A nanobody against a MalT-like TPR domain

A helical lysine, met by all three CDR loops of the starting nanobody, was the most distinctive residue of this site. It belongs to the MalT-like TPR region domain-containing protein from Merismopedia glauca, of which the sequence here may be one domain. All structures were modelled, and every effect on binding was predicted from those models, not measured.

Target: MNGQCYALLMLGFIHLWQDDYPRAISYFQDTLSQAKLYRYKHHMAISLAQLSYIYSGTDRIDLAQKLAKQALAVARKTDNAFFQLHH

Starting nanobody: EVQLQASGGGLVQAGGSLRLSCAASRSISDSLSSGWYRQAPGKQRELVASIFEAGLAVYPDSVKGRFAISRDNAENTVYLQMNSLKPEDTAVYYCNTEDDDLEEFWGQGTQVTVSS

Here is the predicted structure of the unmutated complex.
Amino acid sequence: MNGQCYALLMLGFIHLWQDDYPRAISYFQDTLSQAKLYRYKHHMAISLAQLSYIYSGTDRIDLAQKLAKQALAVARKTDNAFFQLHH
Amino acid sequence: EVQLQASGGGLVQAGGSLRLSCAASRSISDSLSSGWYRQAPGKQRELVASIFEAGLAVYPDSVKGRFAISRDNAENTVYLQMNSLKPEDTAVYYCNTEDDDLEEFWGQGTQVTVSS
Repeated sequence: MNGQCYALLMLGFIHLWQDDYPRAISYFQDTLSQAKLYRYKHHMAISLAQLSYIYSGTDRIDLAQKLAKQALAVARKTDNAFFQLHH
Repeated sequence: EVQLQASGGGLVQAGGSLRLSCAASRSISDSLSSGWYRQAPGKQRELVASIFEAGLAVYPDSVKGRFAISRDNAENTVYLQMNSLKPEDTAVYYCNTEDDDLEEFWGQGTQVTVSS
């Protein structure tokens, strides 16, 4: 449901701002799962980008690069100007 | 265009296991996601499992903990391991892949029948 997806995304950002990376990852993964289930392309692109950001600060740079590529691909196919303006 | 061939369906008793395979005609390593859907008679097609290129797997609650999706990029194949099967899992199972242009490609279905 769209409202649930927004709430999961917000919780991801809240924990990211608190440097609680494990919980931020979990919430962004839940966001991505809901976005996939209900085809919410905007939330899919944002959650992939945030997961990429978190992993870019770890030893998983290969995972971060894959997630960034996927976030860009989804963003290019949405009408969401938010991602297009930042690329 | 990618062609997908689903196989591995069959008849199994409740509580049993099956492993479905989806062979792709070319590399799917750069696909956004690959997945499995199912459709029972009189019902809408529903997502059963999806795996993103980066490895995140997605399941609805109805199968979480019982089904596992995996991908073998060297073999261009996506697998669905189905455990603890229930009669309500009876359906035609379809695999798909979604590319970076968000175009979906679908395989032909494979029948899974779970008897009580």

Numbering runs sequentially along each chain, without an antibody scheme. That lysine is the target's Lys36. Substitutions always refer to the binder, and each variant was built on the working design, the best up to that point.

The first variant combined Val58Asn in CDR2 with Glu104Tyr in CDR3. The valine had rested against target Ser33, and the glutamate had formed a salt bridge with target Arg39. It scored far below the starting design. No reliable binding mode emerged, so lost nonpolar contact and lost charge pairing are only possible explanations.

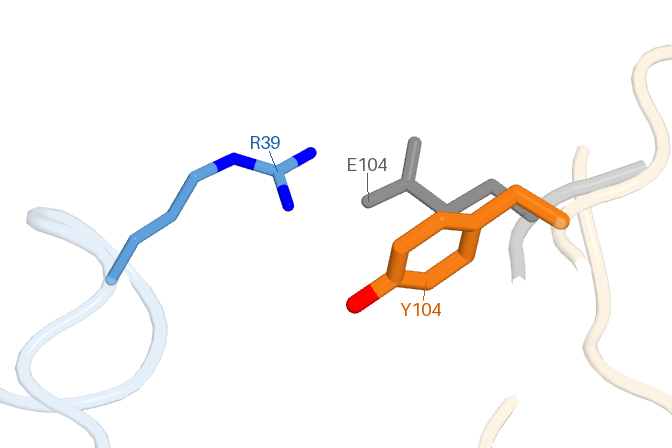
Glu104Tyr near target Arg39, overlaid on the earlier pose, with the old side chain gray, the new one orange and the target blue. Each close-up shows one of several predicted models, with close polar atoms joined by dashes; the text goes by what most predictions agree on, which may be fewer bonds.

Next came Asp30Ile, Asp100Gln and Glu104Asp. Binder Asp30 in CDR1 had no persistent partner, Asp100 in CDR3 grazed target Lys69, Ala73 and Lys77, and Glu104 paired with Arg39. Predicted binding was essentially unchanged, and the starting design stayed. Ile30 and Gln100 remained peripheral, while Asp104 kept the salt bridge, suggesting that either acid can serve there.

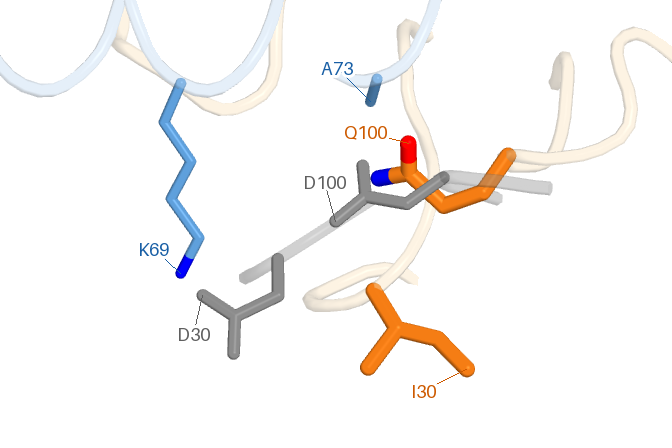
Asp100Gln and Asp30Ile, shown with target Lys69 and Ala73.

Leu32Phe and Ser34Asn both altered CDR1. The leucine had lain against target Gln70 and Val74, with a backbone hydrogen bond to Gln70, whereas Ser34 had no lasting contact. This variant was predicted to bind much more tightly and became the working design. Phe32 kept the leucine's contacts and also reached target Met44, while binder Phe52 gained target Leu48. Asn34 still had no partner, so the larger ring filling a hydrophobic patch is the likelier cause, although the substitutions were not separated.

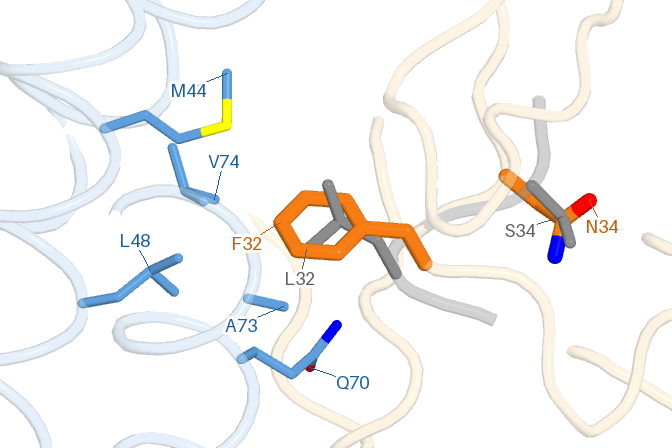
Leu32Phe and Ser34Asn, with target Met44, Leu48, Gln70, Ala73 and Val74.

Ser29Ala, Val58Ile and Asp100Asn followed. In the working design, binder Ser29 in CDR1 and Asp100 had no regular partners, and Val58 sat against target Gln29, Leu32 and Ser33. The predicted effect was positive, and all three were carried forward. Ile58 met the same residues, Ala29 stayed free and Asn100 just brushed target Lys77. The extra methylene at 58 may improve the fit, but the contacts do not settle the cause.

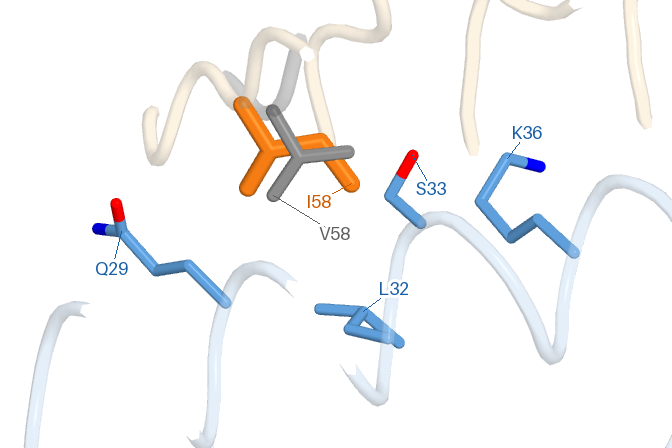
Val58Ile against target Gln29, Leu32, Ser33 and Lys36.

Another variant carried Phe32Leu with Glu98Arg and Leu102Lys in CDR3. Phe32 had covered the Met44 patch, Glu98 had bridged target Lys36 and Arg39, and Leu102 had lain along target Lys41, Val74 and Lys77, its backbone bonded to Arg39. Predicted binding was much weaker. The model found no convincing placement; new positive charges facing a basic surface would plausibly be repelled, on top of losing the ring.

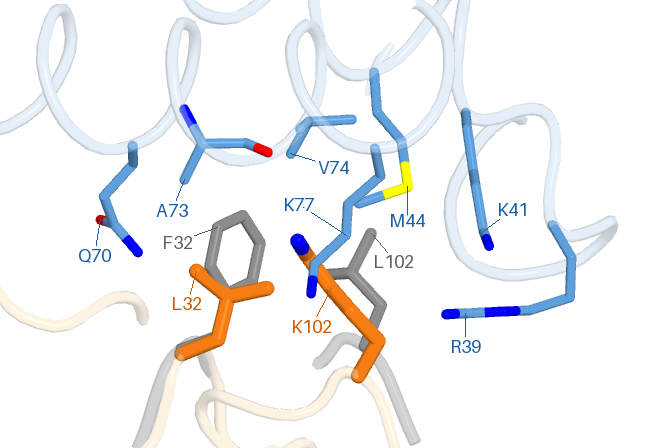
Leu102Lys and Phe32Leu overlaid on the earlier pose, with target Arg39, Lys41, Met44, Val74 and Lys77.

Phe32Leu was also combined with Ser50Leu and Tyr59Met in CDR2, where Ser50 had touched target Lys36 and Tyr59 had skimmed target Asp30. The result scored well below the working design. Binder Leu32 retained Gln70 but missed Met44 and Val74. Leu50 still met Lys36, yet that lysine lost binder Ser33 and Phe52 and took up Tyr37 and Glu104, perhaps displaced by the added bulk. Met59 had no stable contact.

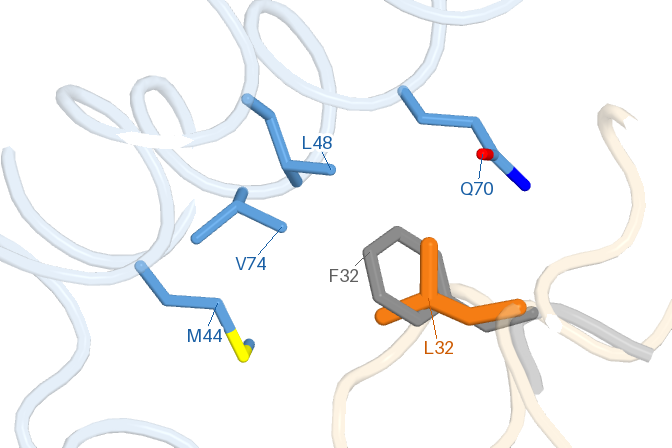
Phe32Leu with target Met44, Leu48, Gln70 and Val74.

Ala54Ser and Ala57Pro in CDR2 came with Leu102Val. Ala54 had nestled against target Lys66 and Leu67 and bonded to Gln70 through its backbone, Ala57 had grazed target Gln29, and Leu102 had spanned Lys41, Val74 and Lys77. The predicted effect was strongly negative. Ser54 and Pro57 kept similar partners, but Val102 no longer reached Val74 or Lys77, and binder Glu53 lost its backbone bond to Gln70. Shorter reach and a disturbed CDR2 could both have contributed.

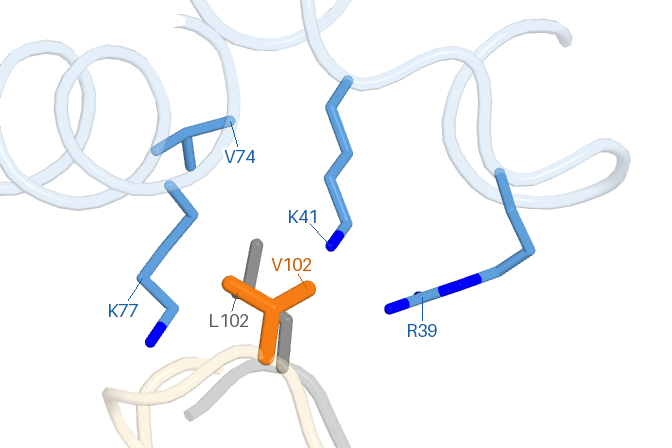
Leu102Val with target Arg39, Lys41, Val74 and Lys77.

Asn100Asp and Leu102Gly changed one residue at the fringe of target Lys77 and another lying directly against it. This pair scored below the working design. Asp100 remained marginal, while Gly102 gave up the leucine's packing and its bond to Arg39, keeping only a faint touch on Lys41. A new salt bridge from binder Glu98 to Lys41 apparently did not compensate.

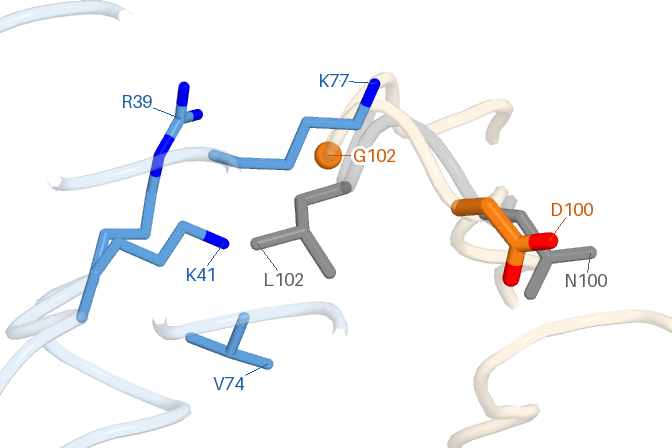
Leu102Gly and Asn100Asp, with target Arg39, Lys41, Val74 and Lys77.

Phe32Leu, Glu98Trp and Asn100Asp together replaced the ring on target Met44, the acid between Lys36 and Arg39, and the peripheral asparagine. The variant was predicted to bind far more weakly. Its position on the target was uncertain, leaving no contacts to interpret, though tryptophan cannot supply the glutamate's charge.

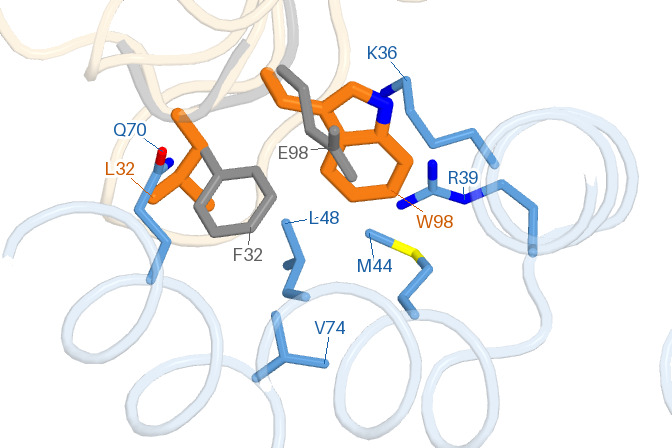
Phe32Leu and Glu98Trp overlaid on the earlier pose, with target Lys36, Arg39, Met44 and Val74.

Glu98Trp next appeared with Ser33Asp in CDR1 and Ile58Val. Binder Ser33 had hydrogen-bonded to the same Lys36 that Glu98 engaged, and Ile58 had covered target Gln29, Leu32 and Ser33. The score fell far below that of the working design. Asp33 formed a salt bridge with Lys36, but Trp98 merely leaned on Lys36, Arg39 and Met44, and Val58 missed target Leu32. Binder Ser50 and Phe52 also left the lysine, so an acid at 33 seemingly could not replace the original arrangement.

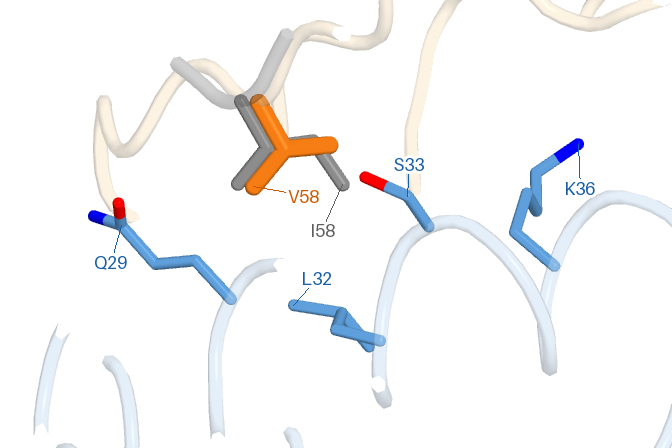
Ile58Val with target Gln29, Leu32, Ser33 and Lys36.

Leu56Val in CDR2 was tried with Asp101Arg and Leu102Val. Leu56 had contacted target Leu67, and Asp101 had paired with target Lys77, beside the stretch that Leu102 covered. Here the predicted effect was large and negative. Val56 kept Leu67, but Arg101 scarcely met Lys77, which paired with binder Glu103 instead. Val102 held Ala73, Val74 and Lys77 while losing Lys41 and Arg39. Charge reversal probably hurt, and valine again seemed too short to span both sides.

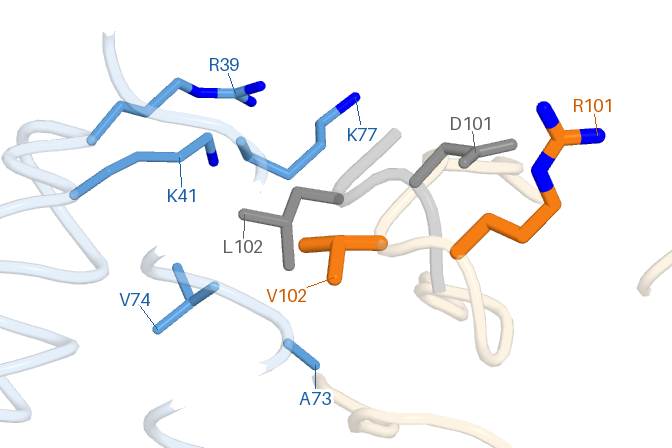
Leu102Val and Asp101Arg, with target Arg39, Lys41, Ala73, Val74 and Lys77.

Phe32Val and Ile58Trp shrank the side chain on target Met44, Gln70 and Val74 and enlarged the one on target Gln29, Leu32 and Ser33. Much weaker binding was predicted. Val32 kept only its backbone bond to Gln70. Trp58 gained a hydrogen bond to target Asp30 but lost target Leu32, and binder Glu98 parted from Lys36. Both hydrophobic patches were probably less well filled.

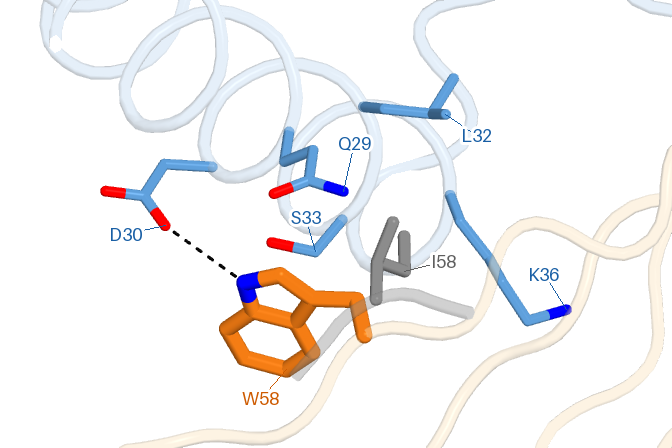
Ile58Trp with target Gln29, Asp30, Leu32, Ser33 and Lys36.

Phe32Leu was then joined by Phe52Trp and Glu104Trp. Besides the ring on Met44, these replaced a CDR2 ring lying on target Leu32, Lys36 and Leu48, and an acid paired with Arg39. The combination scored far below the working design. Trp52 kept the same partners, but binder Leu32 contacted only Gln70, and Trp104 lay on Lys36 and Arg39 without a salt bridge. Aromatic bulk elsewhere apparently did not offset those losses.

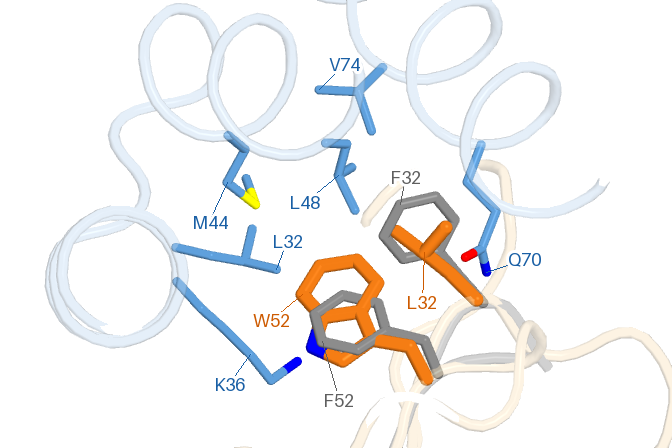
Phe52Trp and Phe32Leu, with target Leu32, Lys36, Met44, Leu48 and Gln70.

With Asn100Ile and Glu104His, the residues replaced had skirted target Lys77 and paired with target Arg39, respectively. The predicted effect was sharply negative. Ile100 stayed peripheral. His104 touched Arg39 without forming a salt bridge, and binder Glu98 lost its own bridge to that arginine, which points to uncompensated positive charge as the likely problem.

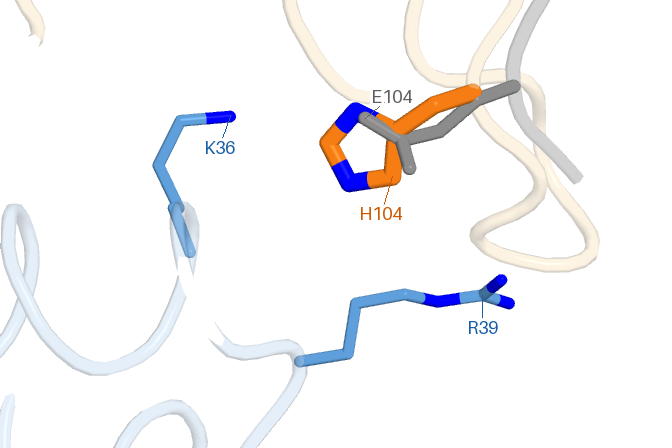
Glu104His with target Lys36 and Arg39.

Phe52Tyr, Leu56Lys and Ile58Asn all fell in CDR2, whose original side chains had covered target Leu32 and Leu48, Leu67, and the Gln29 to Ser33 turn, respectively. This variant was predicted to bind much more weakly. No dependable complex was obtained, but bringing polar groups against these leucines would be expected to cost hydrophobic contact.

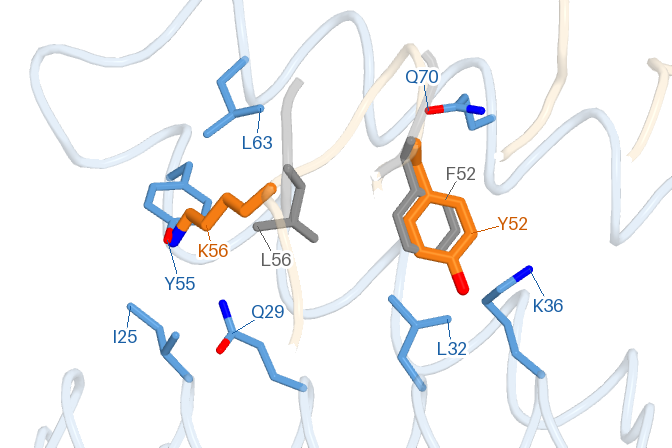
Leu56Lys and Phe52Tyr overlaid on the earlier pose, with target Gln29, Leu32, Lys36, Leu63 and Gln70.

Phe32Leu and Glu98Asp shortened the residue on target Met44 and the acid bridging Lys36 and Arg39. The pair scored far below the working design. Asp98 preserved its salt bridges, whereas binder Leu32 kept Gln70 and Val74 but missed Met44. Binder Phe52 also lost Lys36, and Glu53 its bond to Gln70. The missing ring is the likelier cause, though the shorter acid may have contributed.

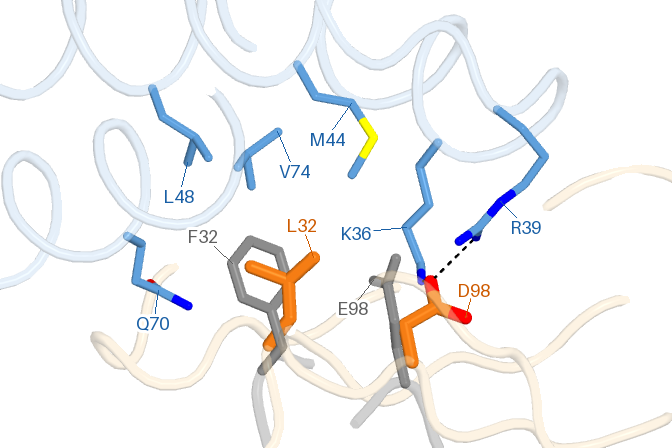
Phe32Leu and Glu98Asp, with target Lys36, Arg39, Met44, Gln70 and Val74.

The best design overall carried Ser29Ala, Leu32Phe, Ser34Asn, Val58Ile and Asp100Asn. It scored far above the start, with a confidently modelled interface.

Final nanobody: EVQLQASGGGLVQAGGSLRLSCAASRSIADSFSNGWYRQAPGKQRELVASIFEAGLAIYPDSVKGRFAISRDNAENTVYLQMNSLKPEDTAVYYCNTEDNDLEEFWGQGTQVTVSS

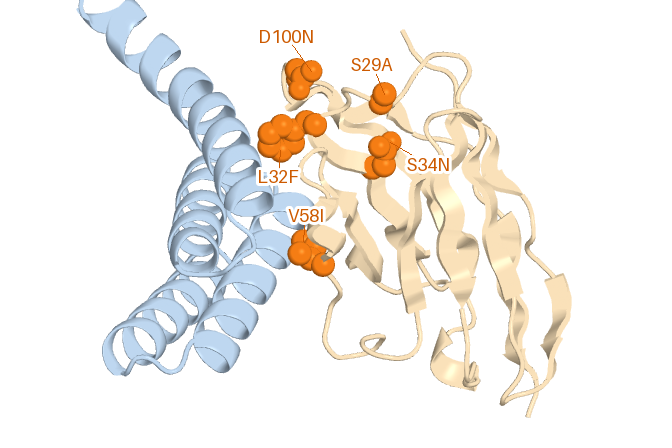
The whole final complex, with the target pale blue, the binder pale orange and side chains that differ from the start as orange spheres.

Because substitutions always came in groups, preferences at single positions remain inferences. The predictions favor phenylalanine at binder position 32, reaching target Met44 and Val74, and a nonpolar CDR2 face: Phe52 on target Leu32 and Leu48, Ala54 and Leu56 on Leu67, and Ile58 on the helix around target Leu32. They favor small serines at binder 33 and 50 beside Lys36, leucine at 102 spanning Lys41 to Lys77, and backbone hydrogen bonds to Gln70 and Arg39. The basic side of the site appears to want acids, with binder 98 facing Lys36 and Arg39, 101 facing Lys77, and 104 facing Arg39. The changes to avoid, on these predictions, are shrinking 32 or 102, making the CDR2 face polar, and exchanging those acids for basic or aromatic side chains.